Shaping a Minibinder Against a Sea Urchin Sulfotransferase Domain

A tryptophan on a helix, close to a strand available for backbone pairing, marked the binding site on the target, a sulfotransferase domain-containing protein from Strongylocentrotus purpuratus. All structures and binding effects described here were computed, not measured.

Target sequence: MHALQPNAKFILMIRNPTKRADSFFWYLHRPGDTDRWHQKATTYIQCFQKCVQDHNLRFCAYAAECPYDLIPDLQVGIYHVYIRDWLKVFPRDNFKVIRLEDWEAEPVTVYRDLLNFLDLRQLSVDEENRILKRRRSNQNQRQHEQTHPETLNALNDFHRPFNVELAKLMGDNKFNYPDYKGSSV

Starting 65-residue binder: MDFEFFGKFLDVIVVDKETPTVAAIKPKSKKVEEYDVDDEDVPELGDDLSDFARVIVEGLRKNRE

In silico complex, binder last:
Amino acid sequence: MHALQPNAKFILMIRNPTKRADSFFWYLHRPGDTDRWHQKATTYIQCFQKCVQDHNLRFCAYAAECPYDLIPDLQVGIYHVYIRDWLKVFPRDNFKVIRLEDWEAEPVTVYRDLLNFLDLRQLSVDEENRILKRRRSNQNQRQHEQTHPETLNALNDFHRPFNVELAKLMGDNKFNYPDYKGSSV
Amino acid sequence: MDFEFFGKFLDVIVVDKETPTVAAIKPKSKKVEEYDVDDEDVPELGDDLSDFARVIVEGLRKNRE
Repeated sequence: MHALQPNAKFILMIRNPTKRADSFFWYLHRPGDTDRWHQKATTYIQCFQKCVQDHNLRFCAYAAECPYDLIPDLQVGIYHVYIRDWLKVFPRDNFKVIRLEDWEAEPVTVYRDLLNFLDLRQLSVDEENRILKRRRSNQNQRQHEQTHPETLNALNDFHRPFNVELAKLMGDNKFNYPDYKGSSV
Repeated sequence: MDFEFFGKFLDVIVVDKETPTVAAIKPKSKKVEEYDVDDEDVPELGDDLSDFARVIVEGLRKNRE
């Protein structure tokens, strides 16, 4: 990577943190590991919760106190801790946070807003359509239905307070990922 | 600690309009995938982040025409 220019802009991509963790587990593991996933998820959650009792959330979000081999990168879903630290260093106007869910549901709206954020002119409808349709075949198919509902519920419960804080930080309740509306779990 | 901070725990795309370049950074890989606007070779970082980087590259390209 070459050095950043002073006017570089940053786009942060986030996703429902439960779905992110679930998708990443199945990326790394064989089909049929459904019970192992539940055991790893609940063991990690207990470890992380004890870390927070003994220290604080920010410490635990950055530390490797709980073994990664139990669960792939669950702490990366605690977005508000990292974004809050980011905002202490960089102007808010240089950053845009995009939810993958919005990109999937309303790609035209998200893309036009993104071009505005980057200070780029809007494209013709034909150019826009060609760009947005070209590689869409491989972005919709990462759901895995083999995960126990109780595993997803445990992950949802784990992330809920962090999603609340993210929604406050961003000033928009969509970042809360309401359990009732935001998940196929 | 600009790139190191960004790359530690967040999926981030860095856009530099002057070069122009688009870089996609994932926490676990510690790899940075950089896309030259005029280069057709788009390395894969992960399906969603790479696709998003691609549409940004294409938007930059059209803006420069």

The binder's first helix laid F5 and F6 against that tryptophan, W86. Its first strand and the preceding loop paired with target K9, I11 and M13, and its second helix covered target W103, Y111 and L114. Each mutant was made from, and compared with, the best design so far, called the parent sequence.

Computationally, the binder carrying V15I/D16A bound far less favorably than the parent sequence. Binder I15 kept its backbone hydrogen bond to target K9 and reached target I11, while A16 nearly let go of target Q5. Binder V12, I13 and V14 all lost packing contacts, suggesting a poorer fit along the strand.

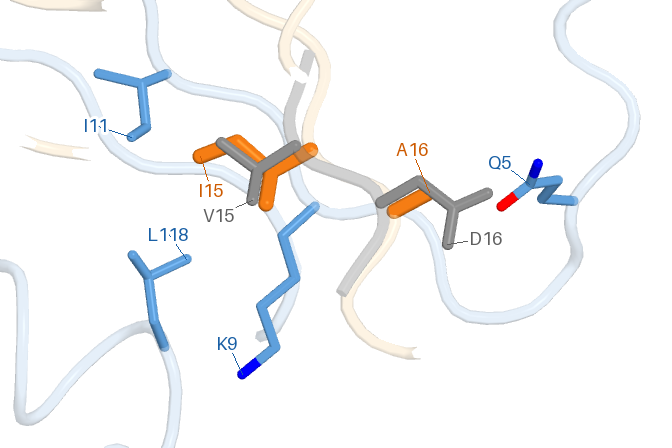
V15I/D16A is shown with target Q5, K9, I11 and L118, with old side chains gray, new ones orange and target residues blue. Here and below, any dashes link polar atoms that lie close in one sampled model; the text counts only contacts that most of the models share.

Predicted affinity fell sharply for I13N/V15F/E34D/D47P, and no reliable pose emerged. Binder I13 had rested on target I11, and binder V15 on target L118. A polar asparagine and a bulky ring may have suited these hydrophobic strand contacts poorly, although neither was tested alone.

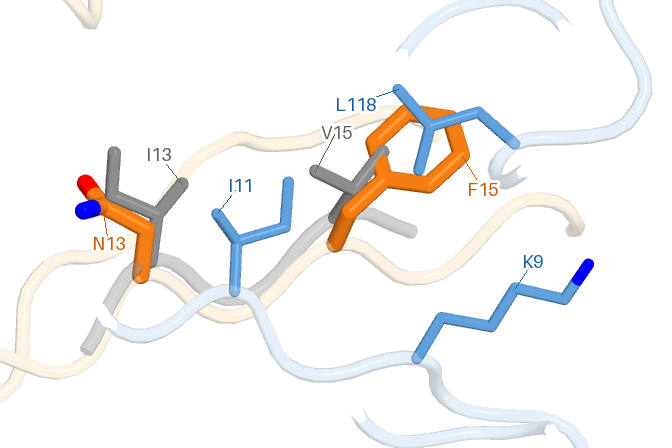
V15F/I13N is shown with target K9, I11 and L118.

F9A/D16H yielded a binder predicted to grip about as firmly as the parent sequence, which was retained. Binder A9 lost target Y62 but kept Y82, while H16 extended from target Q5 to L4 and A8. Either the ring at position 9 was dispensable or the histidine made up for it.

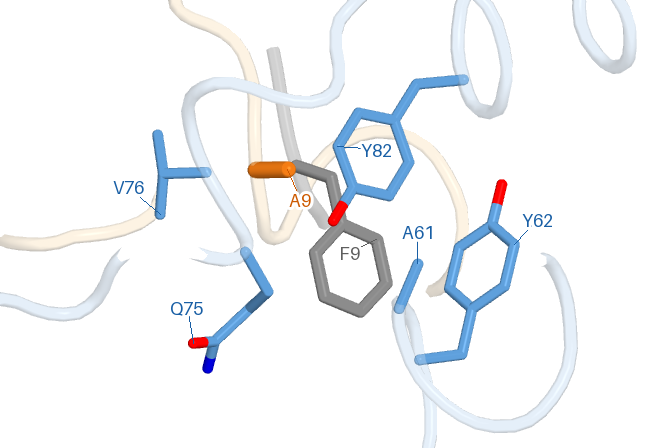
F9A is shown with target Y62, V76 and Y82.

With F9W/I25D applied, predicted binding was greatly reduced, and the binder could not be placed with confidence. Tryptophan may have been too large to sit against target Y62 and Y82. Alternatively, a charge at binder position 25, which had made no lasting target contact, may have disturbed the fold.

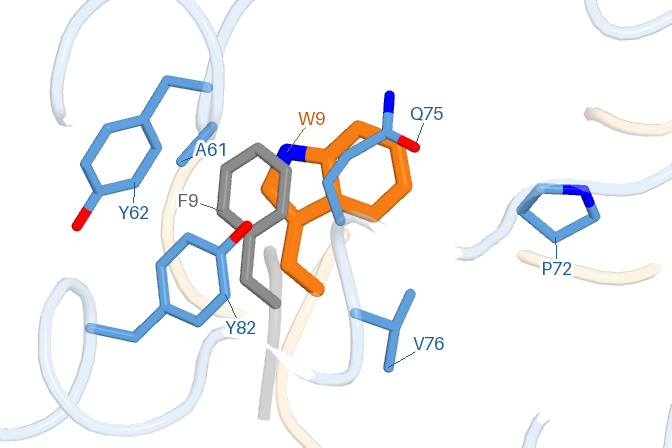
F9W is shown with target Y62, V76 and Y82.

Versus the parent sequence, V12I/V55A was predicted to bind about equally well and was not adopted. Binder I12 added target L12 and W86 to its contact with F10, whereas A55 kept target W103 and Y111 but lost I131. The hydrophobic gain and loss may have cancelled.

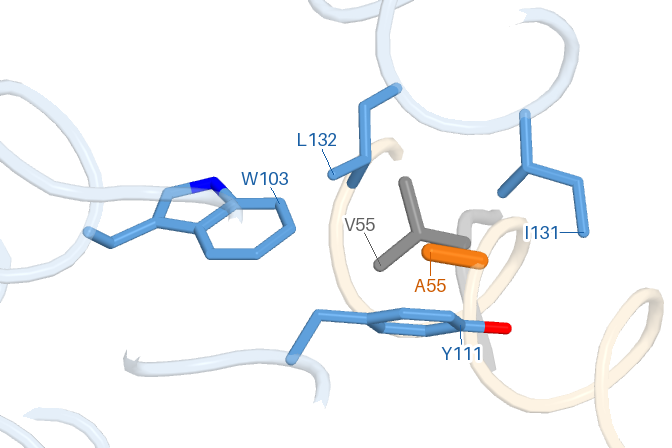
V55A is shown with target W103, Y111 and I131.

In the calculations, F9Y/D47L/L49G/N63G bound less favorably than the parent sequence. Binder Y9 gained a hydrogen bond to the backbone of target Y62, but the glycines gave up packing against target M13, L120 and R121, and the pose shifted. Glycine's flexibility may also have loosened the binder's second helix.

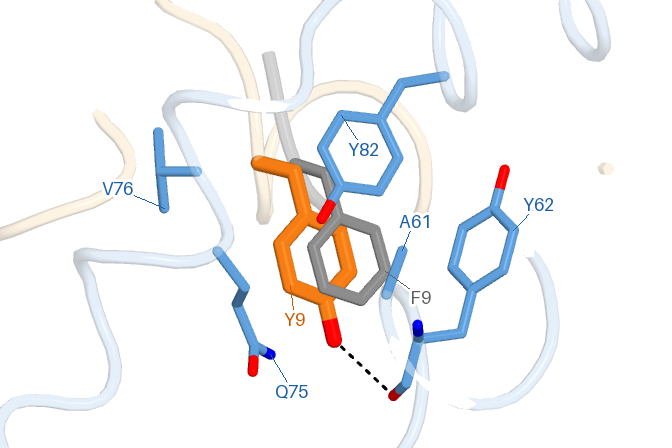
F9Y is shown with target Y62, V76 and Y82.

For F9T/V32D, predicted affinity dropped steeply. Binder T9 kept target Y82 but lost Y62, and the binder moved, shedding strand contacts. Since the alanine mutant had tolerated the same ring loss, threonine's branched shape or the new charge at binder position 32, outside the interface, may have mattered more.

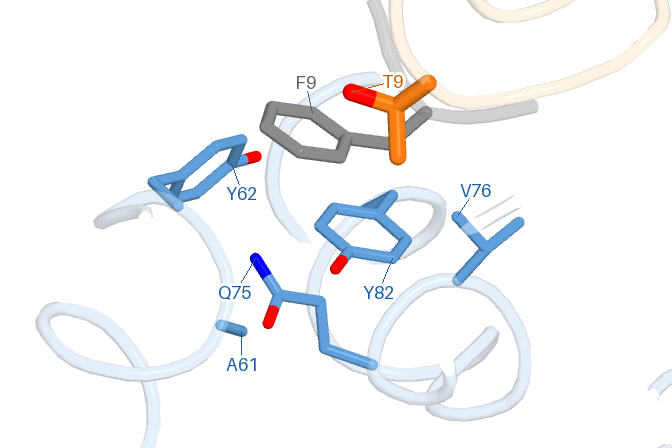
F9T is shown with target Y62, V76 and Y82.

F5Y/F52M produced a binder predicted to grip more firmly, and it became the parent sequence. Binder residue 5 moved from target W86 to Y62, and binder F6 gained a backbone hydrogen bond to W86. Binder M52 retained target M13, I98, W103 and L114, a hydrophobic patch that flexible methionine may have fitted more easily. Neither substitution could be credited separately.

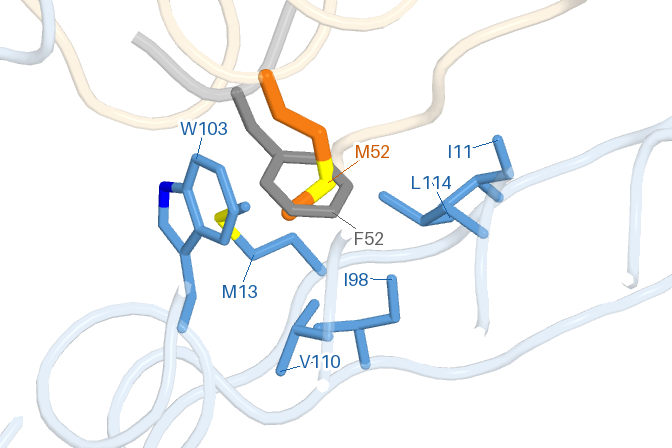
F52M is shown with target M13, I98, W103 and L114.

With K17E/D47E/L49I/D51N in place, binding was expected to be much weaker. Binder E17 lost the hydrogen bond to the backbone of target L118, and N51 lost the salt bridge to target R135. The pose shifted, and a new salt bridge from binder E47 to target R136 apparently did not compensate.

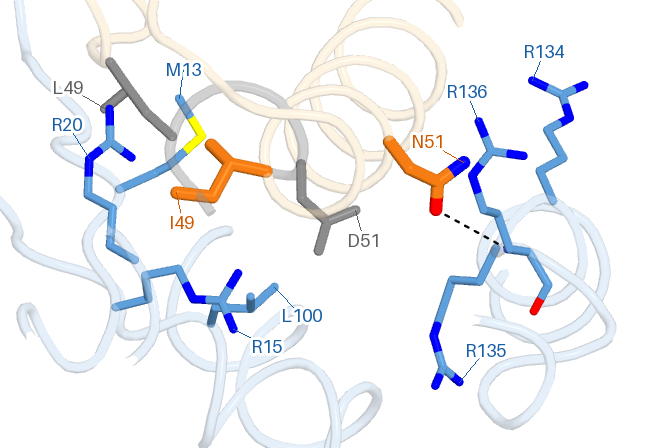
D51N/L49I is shown with target M13, R15, R135 and R136, with the old binder laid onto the new pose.

Against the parent sequence, Y5F/E34Y was predicted to bind better and was carried forward. The restored binder F5 only grazed target Y62, and binder Y34 had no stable target contact, so the local contacts did not explain the gain. Elsewhere, binder K17 added a hydrogen bond to the backbone of target D119, and binder E65 no longer lay near the like charge of target E127.

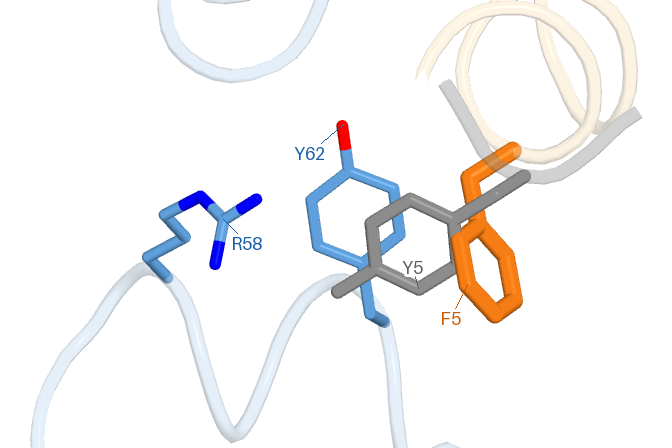
Y5F is shown with target R58 and Y62.

Computationally, the D11Y/K62E mutant bound far less favorably than the parent sequence. Binder Y11 merely brushed target L12, while E62 formed a salt bridge with target R130 but lay near the negative E127. Repulsion or added bulk may have driven the accompanying shift, in which binder F6 lost target W86.

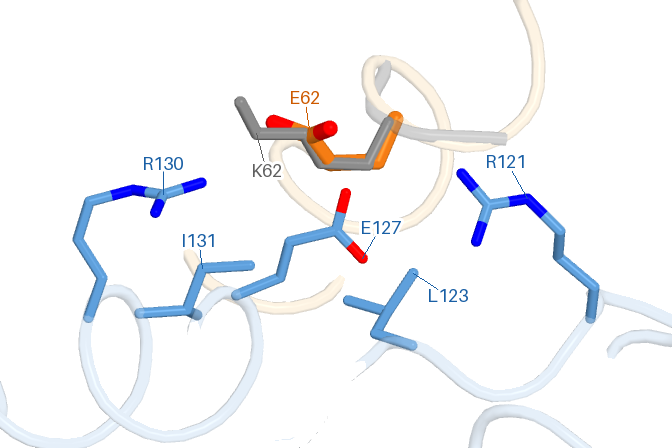
K62E is shown with target L123, E127 and R130.

Predicted affinity rose with F6M/L10I/K28D/M52L, which became the parent sequence. Binder M6 reached target F10 and F95 as well as W86, and binder I10 traded target L12 for I83 and W86 while keeping Y79 and Y82. Binder D28 lost both a salt bridge to target D73 and a repulsion from target R20, and binder L52 kept only target W103. Better filling of the aromatic surface around W86 was a plausible cause, though no substitution was isolated.

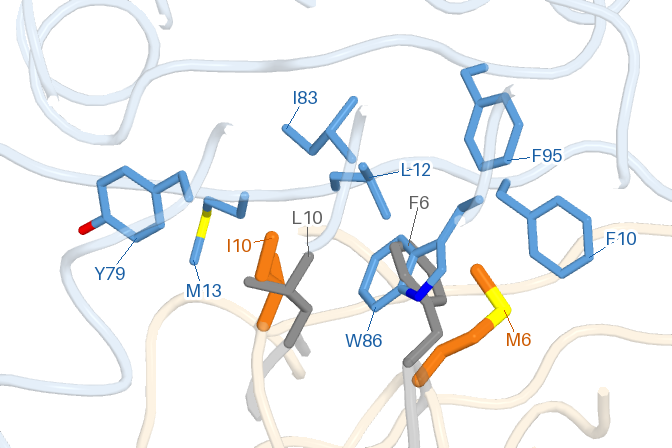
L10I/F6M is shown with target F10, Y79, I83, W86 and F95.

D47W/G59L gave a binder predicted to hold the target far less firmly. Binder W47 met target N138, and L59 replaced glycine's backbone hydrogen bond to target Y111 with packing on Y111 and L115. Binder M1 and M6 lost aromatic partners, suggesting that the added bulk disturbed the seating of the whole binder.

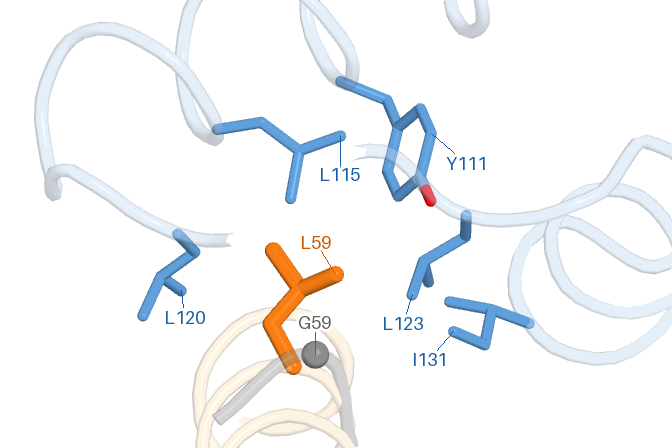
G59L is shown with target Y111, L115 and L120.

With D47N/E58D applied, predicted binding was roughly maintained, and the parent sequence stood. Binder residue 47 had little contact to lose. The shorter D58 still touched target I131 but no longer formed a salt bridge with target R134, implying that this charge pair contributed little.

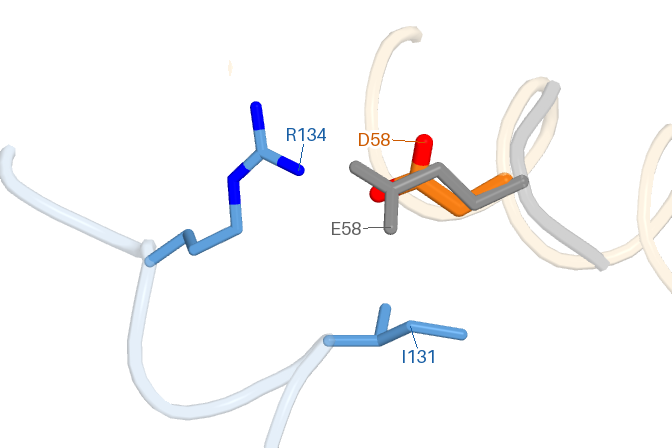
E58D is shown with target I131 and R134.

Versus the parent sequence, K17T/I56V bound about equally well in the model and was not kept. Binder T17 lost the hydrogen bonds to the backbone of target L118 and D119, while V56 kept target L114 but lost L118. These contacts therefore appeared dispensable.

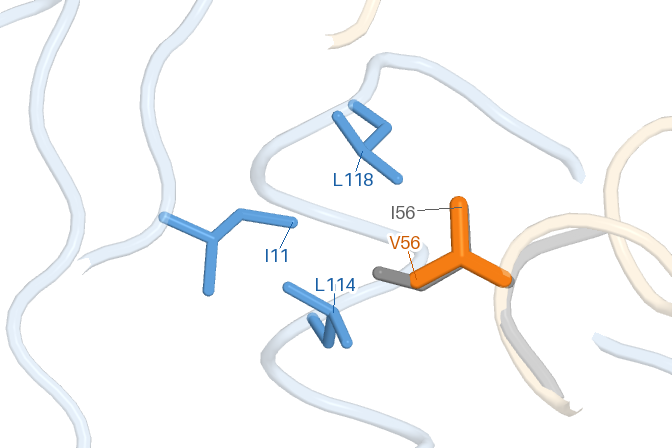
I56V is shown with target I11, L114 and L118.

By computation, the binder carrying Y34M/N63I bound less favorably than the parent sequence. Binder I63 added packing on target L123 but could not replace asparagine's hydrogen bond to the backbone of target R121. That loss may have been responsible, although binder M34 also gave up a glancing contact with target H2.

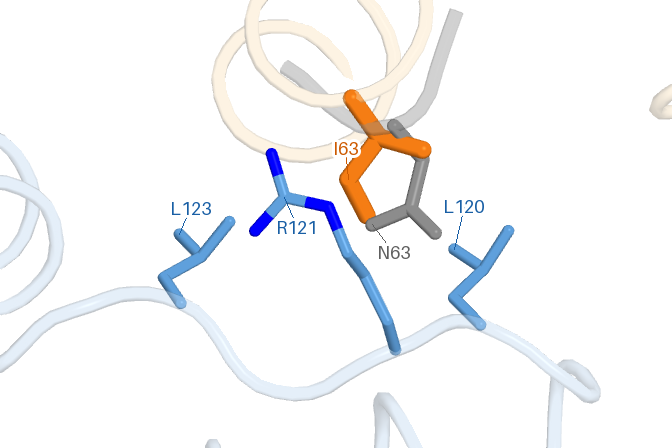
N63I is shown with target L120, R121 and L123.

The best design overall came from the F6M/L10I/K28D/M52L mutant and differed from the start by F6M/L10I/K28D/E34Y/F52L. It was predicted to bind far better than the starting binder, with a confidently modelled interface.

Final sequence: MDFEFMGKFIDVIVVDKETPTVAAIKPDSKKVEYYDVDDEDVPELGDDLSDLARVIVEGLRKNRE

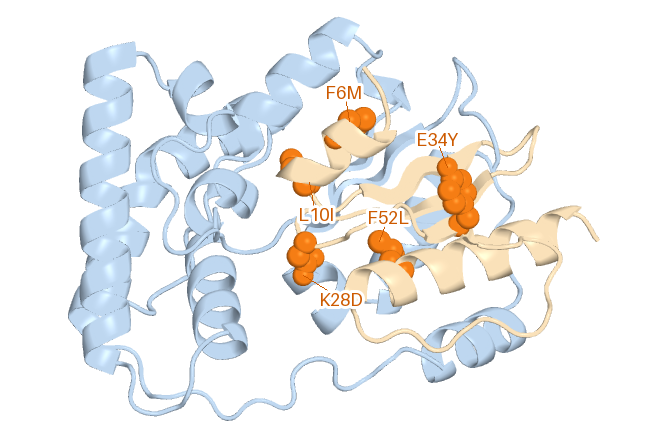
The final complex is shown with the target pale blue, the binder pale orange and side chains that differ from the start as orange spheres.

Taken together, the predictions favored a paired strand flanked by two hydrophobic helical faces. Methionine at binder position 6 and isoleucine at 10 suited the surface around target W86. Valine and isoleucine at 12 to 15 lay along target K9 to L12, and nonpolar side chains at 52, 55 and 56 covered target W103, Y111 and L114, with some latitude in size. The favored binder also kept G59 against target Y111, D51 paired with target R135, and N63 hydrogen bonded to target R121.

The changes to avoid, each seen only in combination, were added bulk at binder positions 11, 15 or 59, a polar residue at 13, tryptophan, tyrosine or threonine at 9, glycine at 49 and 63, and acidic residues at 17, 25, 32 or 62. A new contact at the substituted position was no guarantee of better predicted binding, particularly when packing was lost elsewhere.